Fitting a minibinder to a Cupriavidus monooxygenase

A protein surface that mixes nonpolar side chains with positive charges poses two problems at once. A binder has to cover the nonpolar parts closely enough to displace water, while leaving each charge either solvated or paired. The site considered here, on an antibiotic biosynthesis monooxygenase from Cupriavidus, set methionine, phenylalanine, valine and proline alongside arginine and lysine.

The target sequence was: MLAVVAQIKVKPGAEAEFEKVAAELVAASRQEKGCLEYTLWRTAETGLYAFTEKYRDADAVDAHRKSEHFRSIGKAMGAFMDGPPNVLRLSAI

The starting minibinder, of 88 residues, was: MEETTIPELNIDVEYLVEKGLAFFKLSDDSKNVKNFYKDEIADEFGGAFVIDGNILKAYFFYKESVKDAIEWVRENADEFREGEEELR

Every structure, gain and loss described here was a computational estimate, with nothing measured. Substitutions were always in the binder, and each candidate was built on the running best, initially the starting design.

The first candidate carried A42G, in the binder's first helix, where Ala42 rested against target Lys75. The predicted effect on binding, judged against the running best, was a large reduction. No reliable pose emerged. Glycine may have cost a small contact and some helix stability in this background.

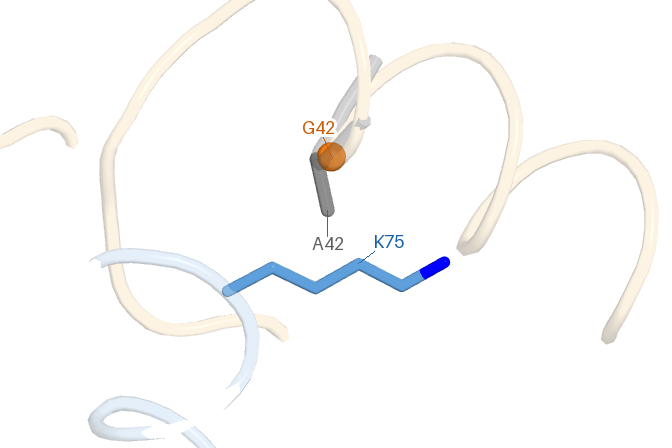
A42G is shown beside target Lys75, with the old side chain gray, the new one orange and target residues blue. Only one of the repeated predictions is pictured each time, with dashes for its possible hydrogen bonds; the text goes by what most predictions agree on, which may be fewer bonds.

The next candidate combined Y59R, F60Y and F61L. In the binder's fifth strand, Tyr59 lay on target Pro84 and Phe60 grazed target Arg89, while Phe61, in the following loop, met target Phe70, Met81 and Pro85. Applied to this binder, the set was predicted to be highly detrimental to binding. The complex could not be modelled with confidence, plausibly because two rings had been taken from a nonpolar patch.

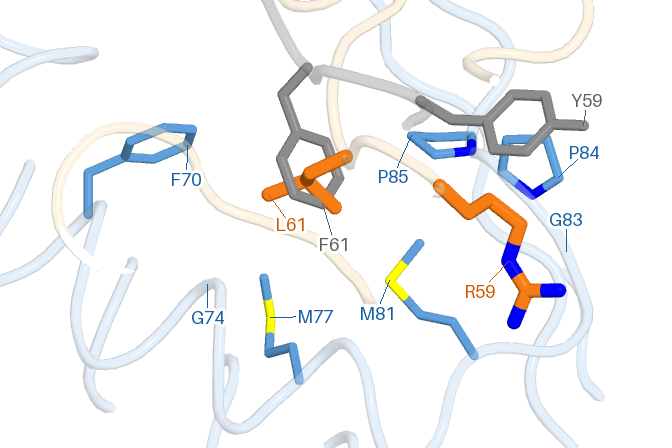
F61L and Y59R are shown with target Phe70, Met81, Pro84 and Pro85.

A42G, A48Y and Y62F came together. Binder Ala42 touched target Lys75, and Ala48, in the fourth strand, touched target Met81. The binder's loop residue Tyr62 sat among target Val61, His64, Arg65 and Phe70, hydrogen bonding to target Glu53 and His64. Predicted affinity stood above that of the running best, and all three substitutions were carried forward. Tyr48 now stretched across target Met81, Gly83, Pro84 and Pro85. Phe62 gave up the hydrogen bonds but kept the packing and added target Tyr55, while Gly42 only skimmed the target. Broader nonpolar coverage probably helped, although this comparison could not apportion credit. Notably, A42G had fared badly alone, so its company mattered.

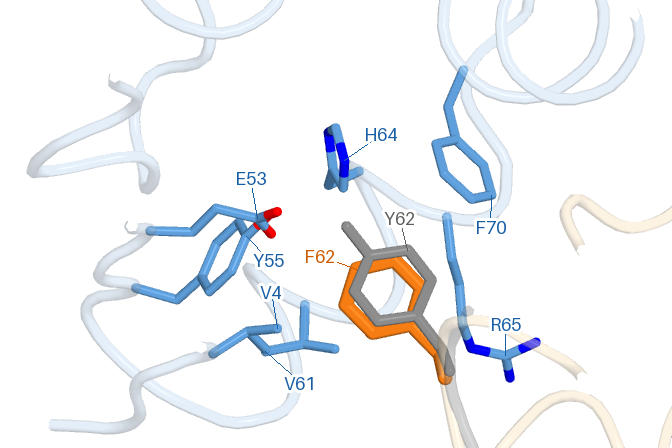
Y62F is shown with target Glu53, Tyr55, Val61, His64, Arg65 and Phe70.

E64Y replaced a glutamate in the binder's second helix that lay against target Arg65. With this substitution, predicted binding went down sharply. No dependable pose was found, but a negative charge may have suited this arginine-rich region better than a bulky ring.

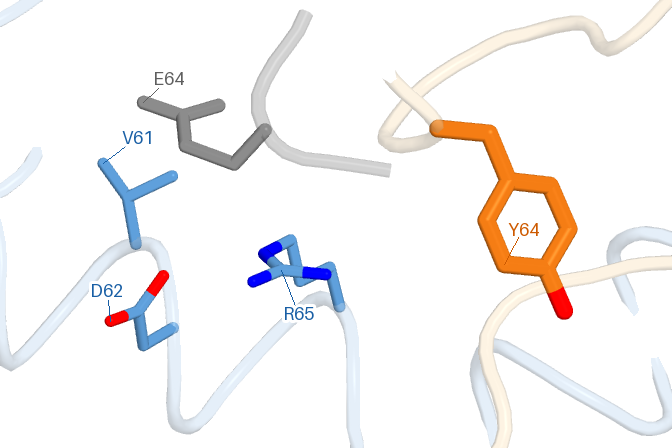
E64Y is laid onto the earlier pose beside target Val61, Asp62 and Arg65.

Y48L, F62Y and D68E altered the binder's ring on target Met81 and Gly83 to Pro85, its ring beside target His64 and Phe70, and a second-helix aspartate paired with target Arg65. If the binder underwent these changes, its complex was expected to form far less readily. Its placement was uncertain. Leucine perhaps covered too little of the surface that tyrosine had spanned.

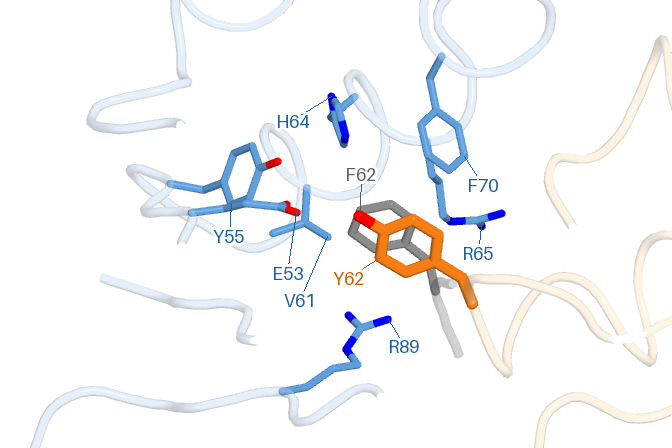
F62Y is shown with target Glu53, Tyr55, His64 and Phe70.

Another candidate carried F62D, K63R and S65L. Binder Phe62 nestled against the target's helical residues, Lys63 lay along target Arg89, and Ser65 hydrogen bonded to target Arg65. The computed effect on binding was a large reduction. Asp62 formed a salt bridge with target Arg89 but kept only target Arg65 among its packing partners. Arg63 brought like charge near target Arg89, Leu65 met target Arg65 and Phe70, and binder Phe60 lost its backbone hydrogen bond to target Arg89. The new contacts apparently could not repay the lost packing and added repulsion.

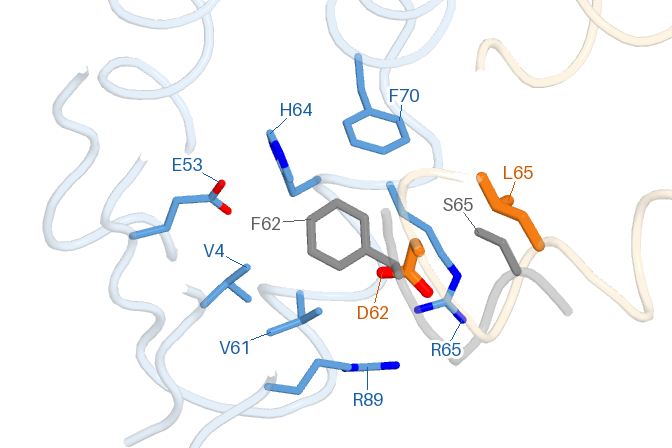
F62D and S65L are shown with target Val61, His64, Arg65, Phe70 and Arg89.

Y48A, F60I and E64K changed the tyrosine covering target Met81 and Pro84, the residue whose backbone bonded to target Arg89, and the glutamate beside target Arg65. Together they were predicted to be strongly detrimental to binding. No trustworthy pose resulted. A missing ring and a positive charge facing arginine were both plausible causes.

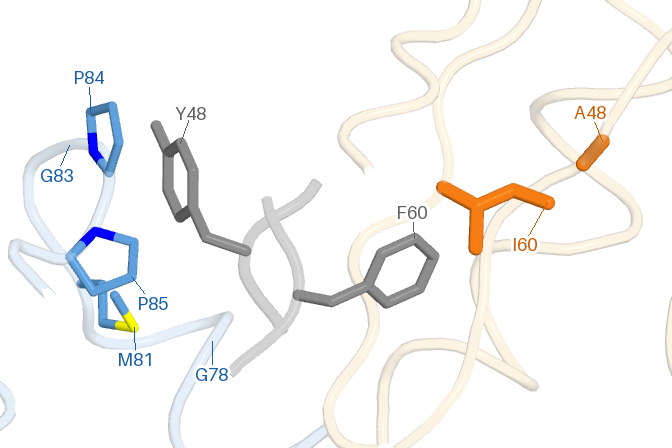
Y48A and F60I are laid onto the earlier pose with target Met81, Gly83, Pro84 and Pro85.

K19V, D43Y and E64H followed. Binder Lys19, in a loop, scarcely reached target Arg89, Asp43 in the first helix formed a salt bridge with target Lys75, and Glu64 touched target Arg65. Modelled affinity stood far below that of the running best. New contacts could not be assigned, but removing two acids probably weakened the match to a basic surface.

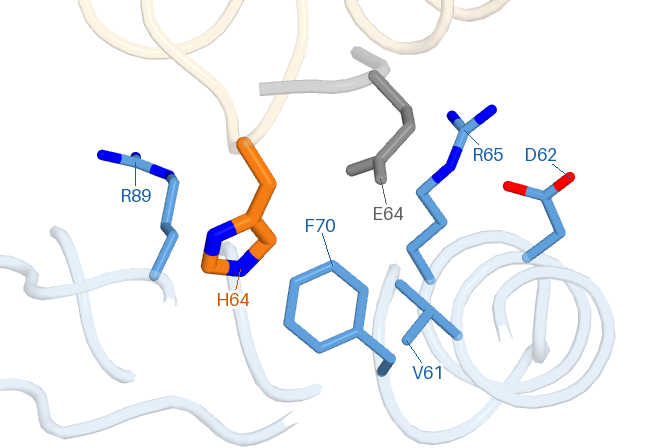
E64H is laid onto the earlier pose near target Asp62, Arg65 and Arg89.

G47S, Y59F and E64F involved a binder loop glycine that brushed target Gly74 and Gly78, the tyrosine on target Pro84, and the glutamate at target Arg65. Here predicted binding went down steeply, with no reliable pose. A ring at binder position 64 echoed E64Y, though the other substitutions may have contributed.

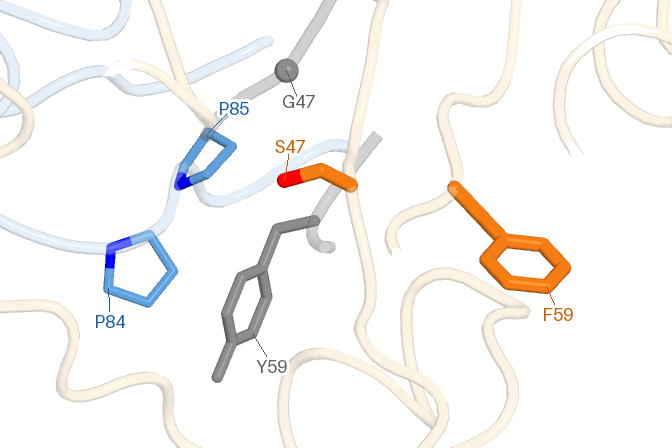
Y59F and G47S are laid onto the earlier pose with target Pro84 and Pro85.

Y48F, F62W and E64R changed the rings facing target Pro84 and Phe70, respectively, and the acid next to target Arg65. With these substitutions, the complex was expected to form much less readily. Its geometry was unresolved. Tryptophan may have been too large, or the new arginine may have been repelled by the target's own.

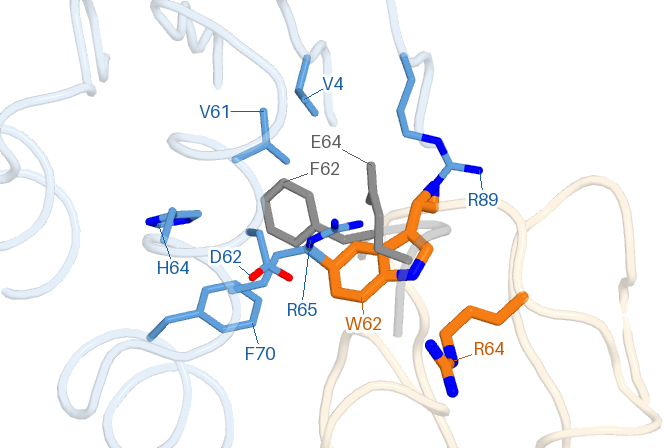
F62W and E64R are shown with target Val61, His64, Arg65, Phe70 and Arg89.

In the candidate with D43Q, E64S and S65D, the old Asp43 had paired with target Lys75, while Glu64 and Ser65 had both contacted target Arg65. The predicted effect on binding was a reduction. Gln43 made a backbone hydrogen bond with target Lys75, and target Arg65 gained a hydrogen bond from Ser64 and a salt bridge from Asp65. One new acid seemingly did not make up for the two removed.

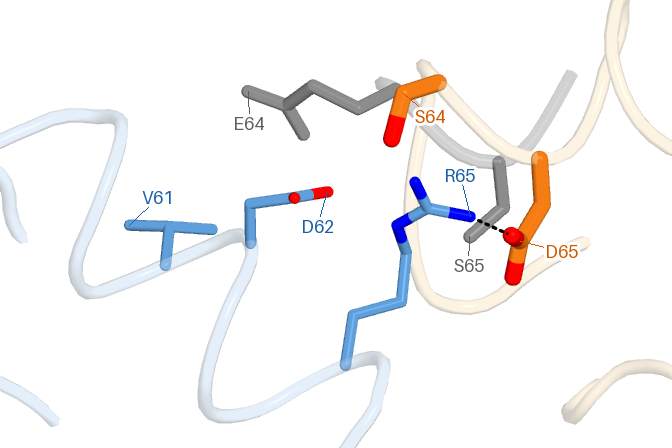
E64S and S65D are shown with target Val61, Asp62 and Arg65.

G20R lay in the binder's third strand, where glycine had hardly reached target Arg89. Applied to this binder, it was predicted to be beneficial for binding, and it joined the running best. Arg20 hydrogen bonded to the backbone of target Pro85 and lay against target Val87. Target Arg89 exchanged its contacts with binder Phe60, Phe61 and Lys63 for a salt bridge with binder Glu64. Arginine probably suited this spot because its long chain could pack while its tip reached a backbone carbonyl.

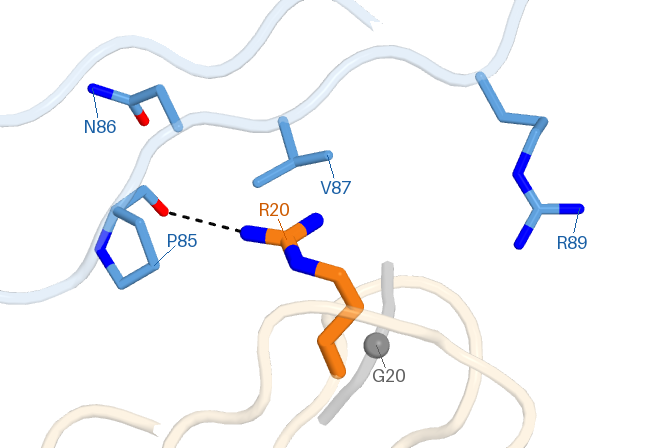
G20R is shown with target Pro85, Asn86, Val87 and Arg89.

D43N, E44P and F62I replaced the acids paired with target Lys75 and Arg71 and the ring beside target Phe70. Computed affinity stood far below that of the running best. No convincing pose remained. Lost charges, proline within a helix and poorer packing could each have contributed.

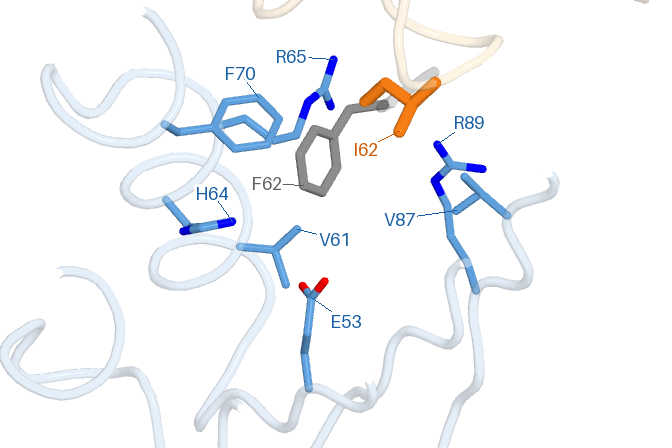
F62I is shown with target Val61, His64, Arg65 and Phe70.

Y48A was then tried alone, at a tyrosine that now covered target Met81, Gly83 and Pro84. Predicted binding went down greatly. Ala48 reached only target Met81, and binder Phe61 lost contact with target Gly74. This isolated the value of the tyrosine, whose broad ring likely fitted the shallow surface offered by glycine and proline.

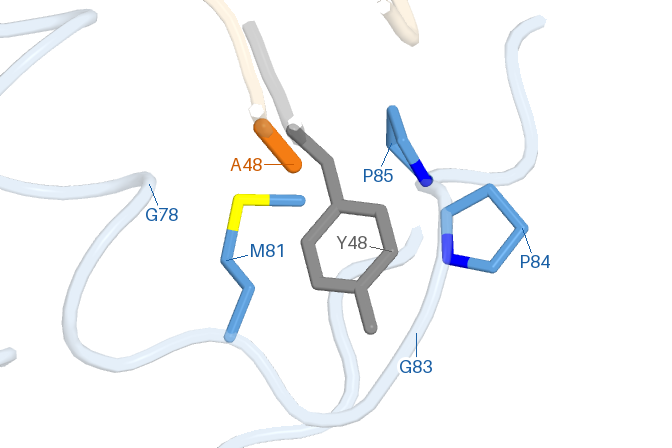
Y48A is shown with target Met81, Gly83, Pro84 and Pro85.

L16D, S65N and E79L came next. Binder Ser65 hydrogen bonded to target Arg65, whereas Leu16 in the second strand and Glu79 in the second helix had no lasting target contact. With these changes, the complex was expected to form more readily, and all three were kept. Asn65 preserved the hydrogen bond, the other two still made no steady contact, and binder Phe61 lost its contact with target Gly74. The contacts did not explain the gain.

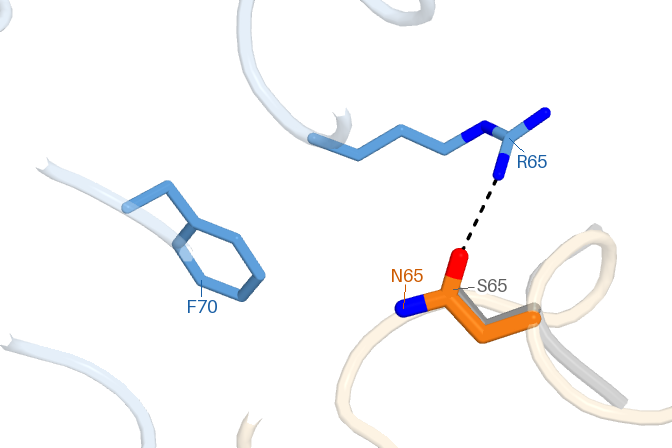
S65N is shown with target Arg65 and Phe70.

R20K, F62S and E64R altered the arginine on target Pro85 and Val87, the ring against target His64 and Phe70, and the acid paired with target Arg89. Their modelled effect on binding was a large reduction. No pose was secure, but losing the ring and reversing the charge were likely liabilities.

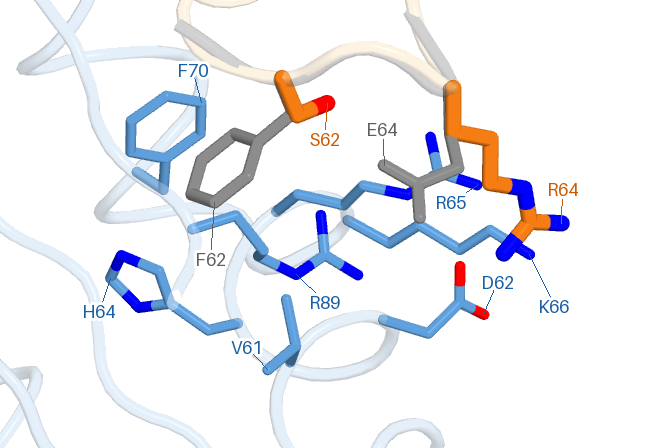
F62S and E64R are laid onto the earlier pose with target His64, Arg65, Phe70 and Arg89.

D43E, Y48D and F62Y changed the binder's partners for target Lys75, Met81 and Phe70, respectively. The combination was predicted to be severely detrimental to binding, and the binder could not be placed reliably. Y48D, the least conservative substitution, was the likeliest cause.

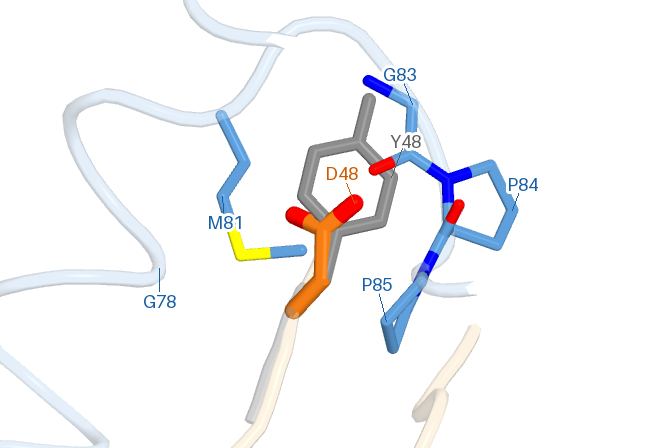
Y48D is laid onto the earlier pose with target Met81, Gly83 and Pro84.

Y48D by itself replaced the ring over target Met81, Gly83 and Pro84. Predicted affinity stood far below that of the running best, again without a dependable pose. A short, charged side chain presumably covered little of this patch and found no partner to offset shedding its water.

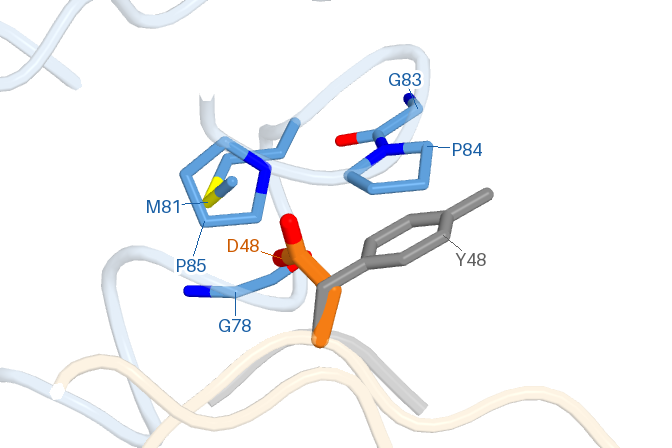
Y48D is laid onto the earlier pose near target Gly78, Met81, Pro84 and Pro85.

G47Y replaced the loop glycine that lightly touched target Gly74, Lys75 and Gly78. Computed binding went down. Tyr47 nevertheless lay against target Phe70, Gly74 and Met77, with a hydrogen bond between its backbone and that of target Gly74. These added contacts did not explain the loss, though the loop may have needed glycine's conformational freedom.

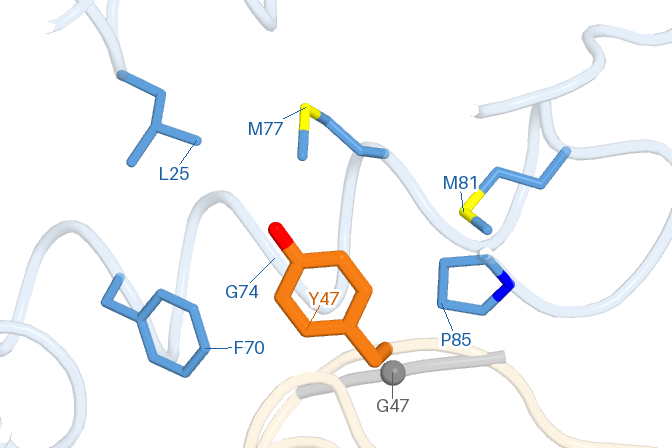
G47Y is shown with target Phe70, Gly74 and Met77.

The best design overall carried L16D, G20R, A42G, A48Y, Y62F, S65N and E79L. It was predicted to bind far better than the start, with a confidently modelled interface.

Its sequence was: MEETTIPELNIDVEYDVEKRLAFFKLSDDSKNVKNFYKDEIGDEFGGYFVIDGNILKAYFFFKENVKDAIEWVRENADLFREGEEELR

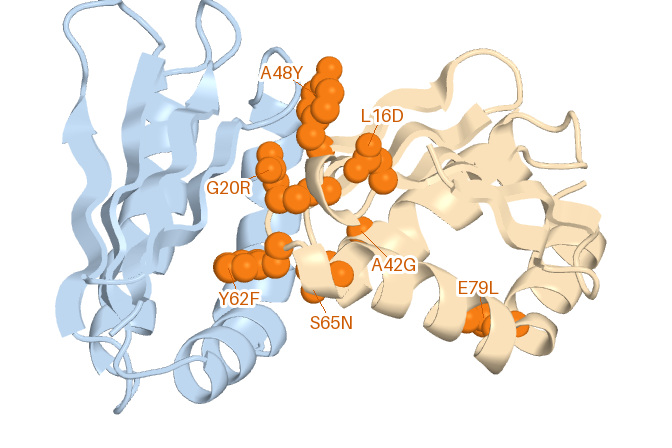
The whole final complex is shown with the target pale blue, the binder pale orange and side chains that differ from the start as orange spheres.

The predictions favored an aromatic center: binder Tyr48 over target Met81, Gly83 and Pro84, Tyr59 on target Pro84, Phe61 against target Ile8, Phe70, Met81 and Pro85, and Phe62 among target Val61, His64, Arg65 and Phe70. The evidence was clearest for Tyr48, since the others changed only in combinations.

Around that center, they favored acids facing the target's bases: binder Asp39 and Asp43 at target Lys75, Glu44 at target Arg71, Glu64 at target Arg89, and Asp68 at target Arg65, which also hydrogen bonded to binder Asn65. Arginine was favored at binder position 20, where it could reach the target's backbone. The predictions disfavored alanine or aspartate at binder position 48, tyrosine at 47 or 64, and combinations that stripped away the central rings or turned position 64 positive.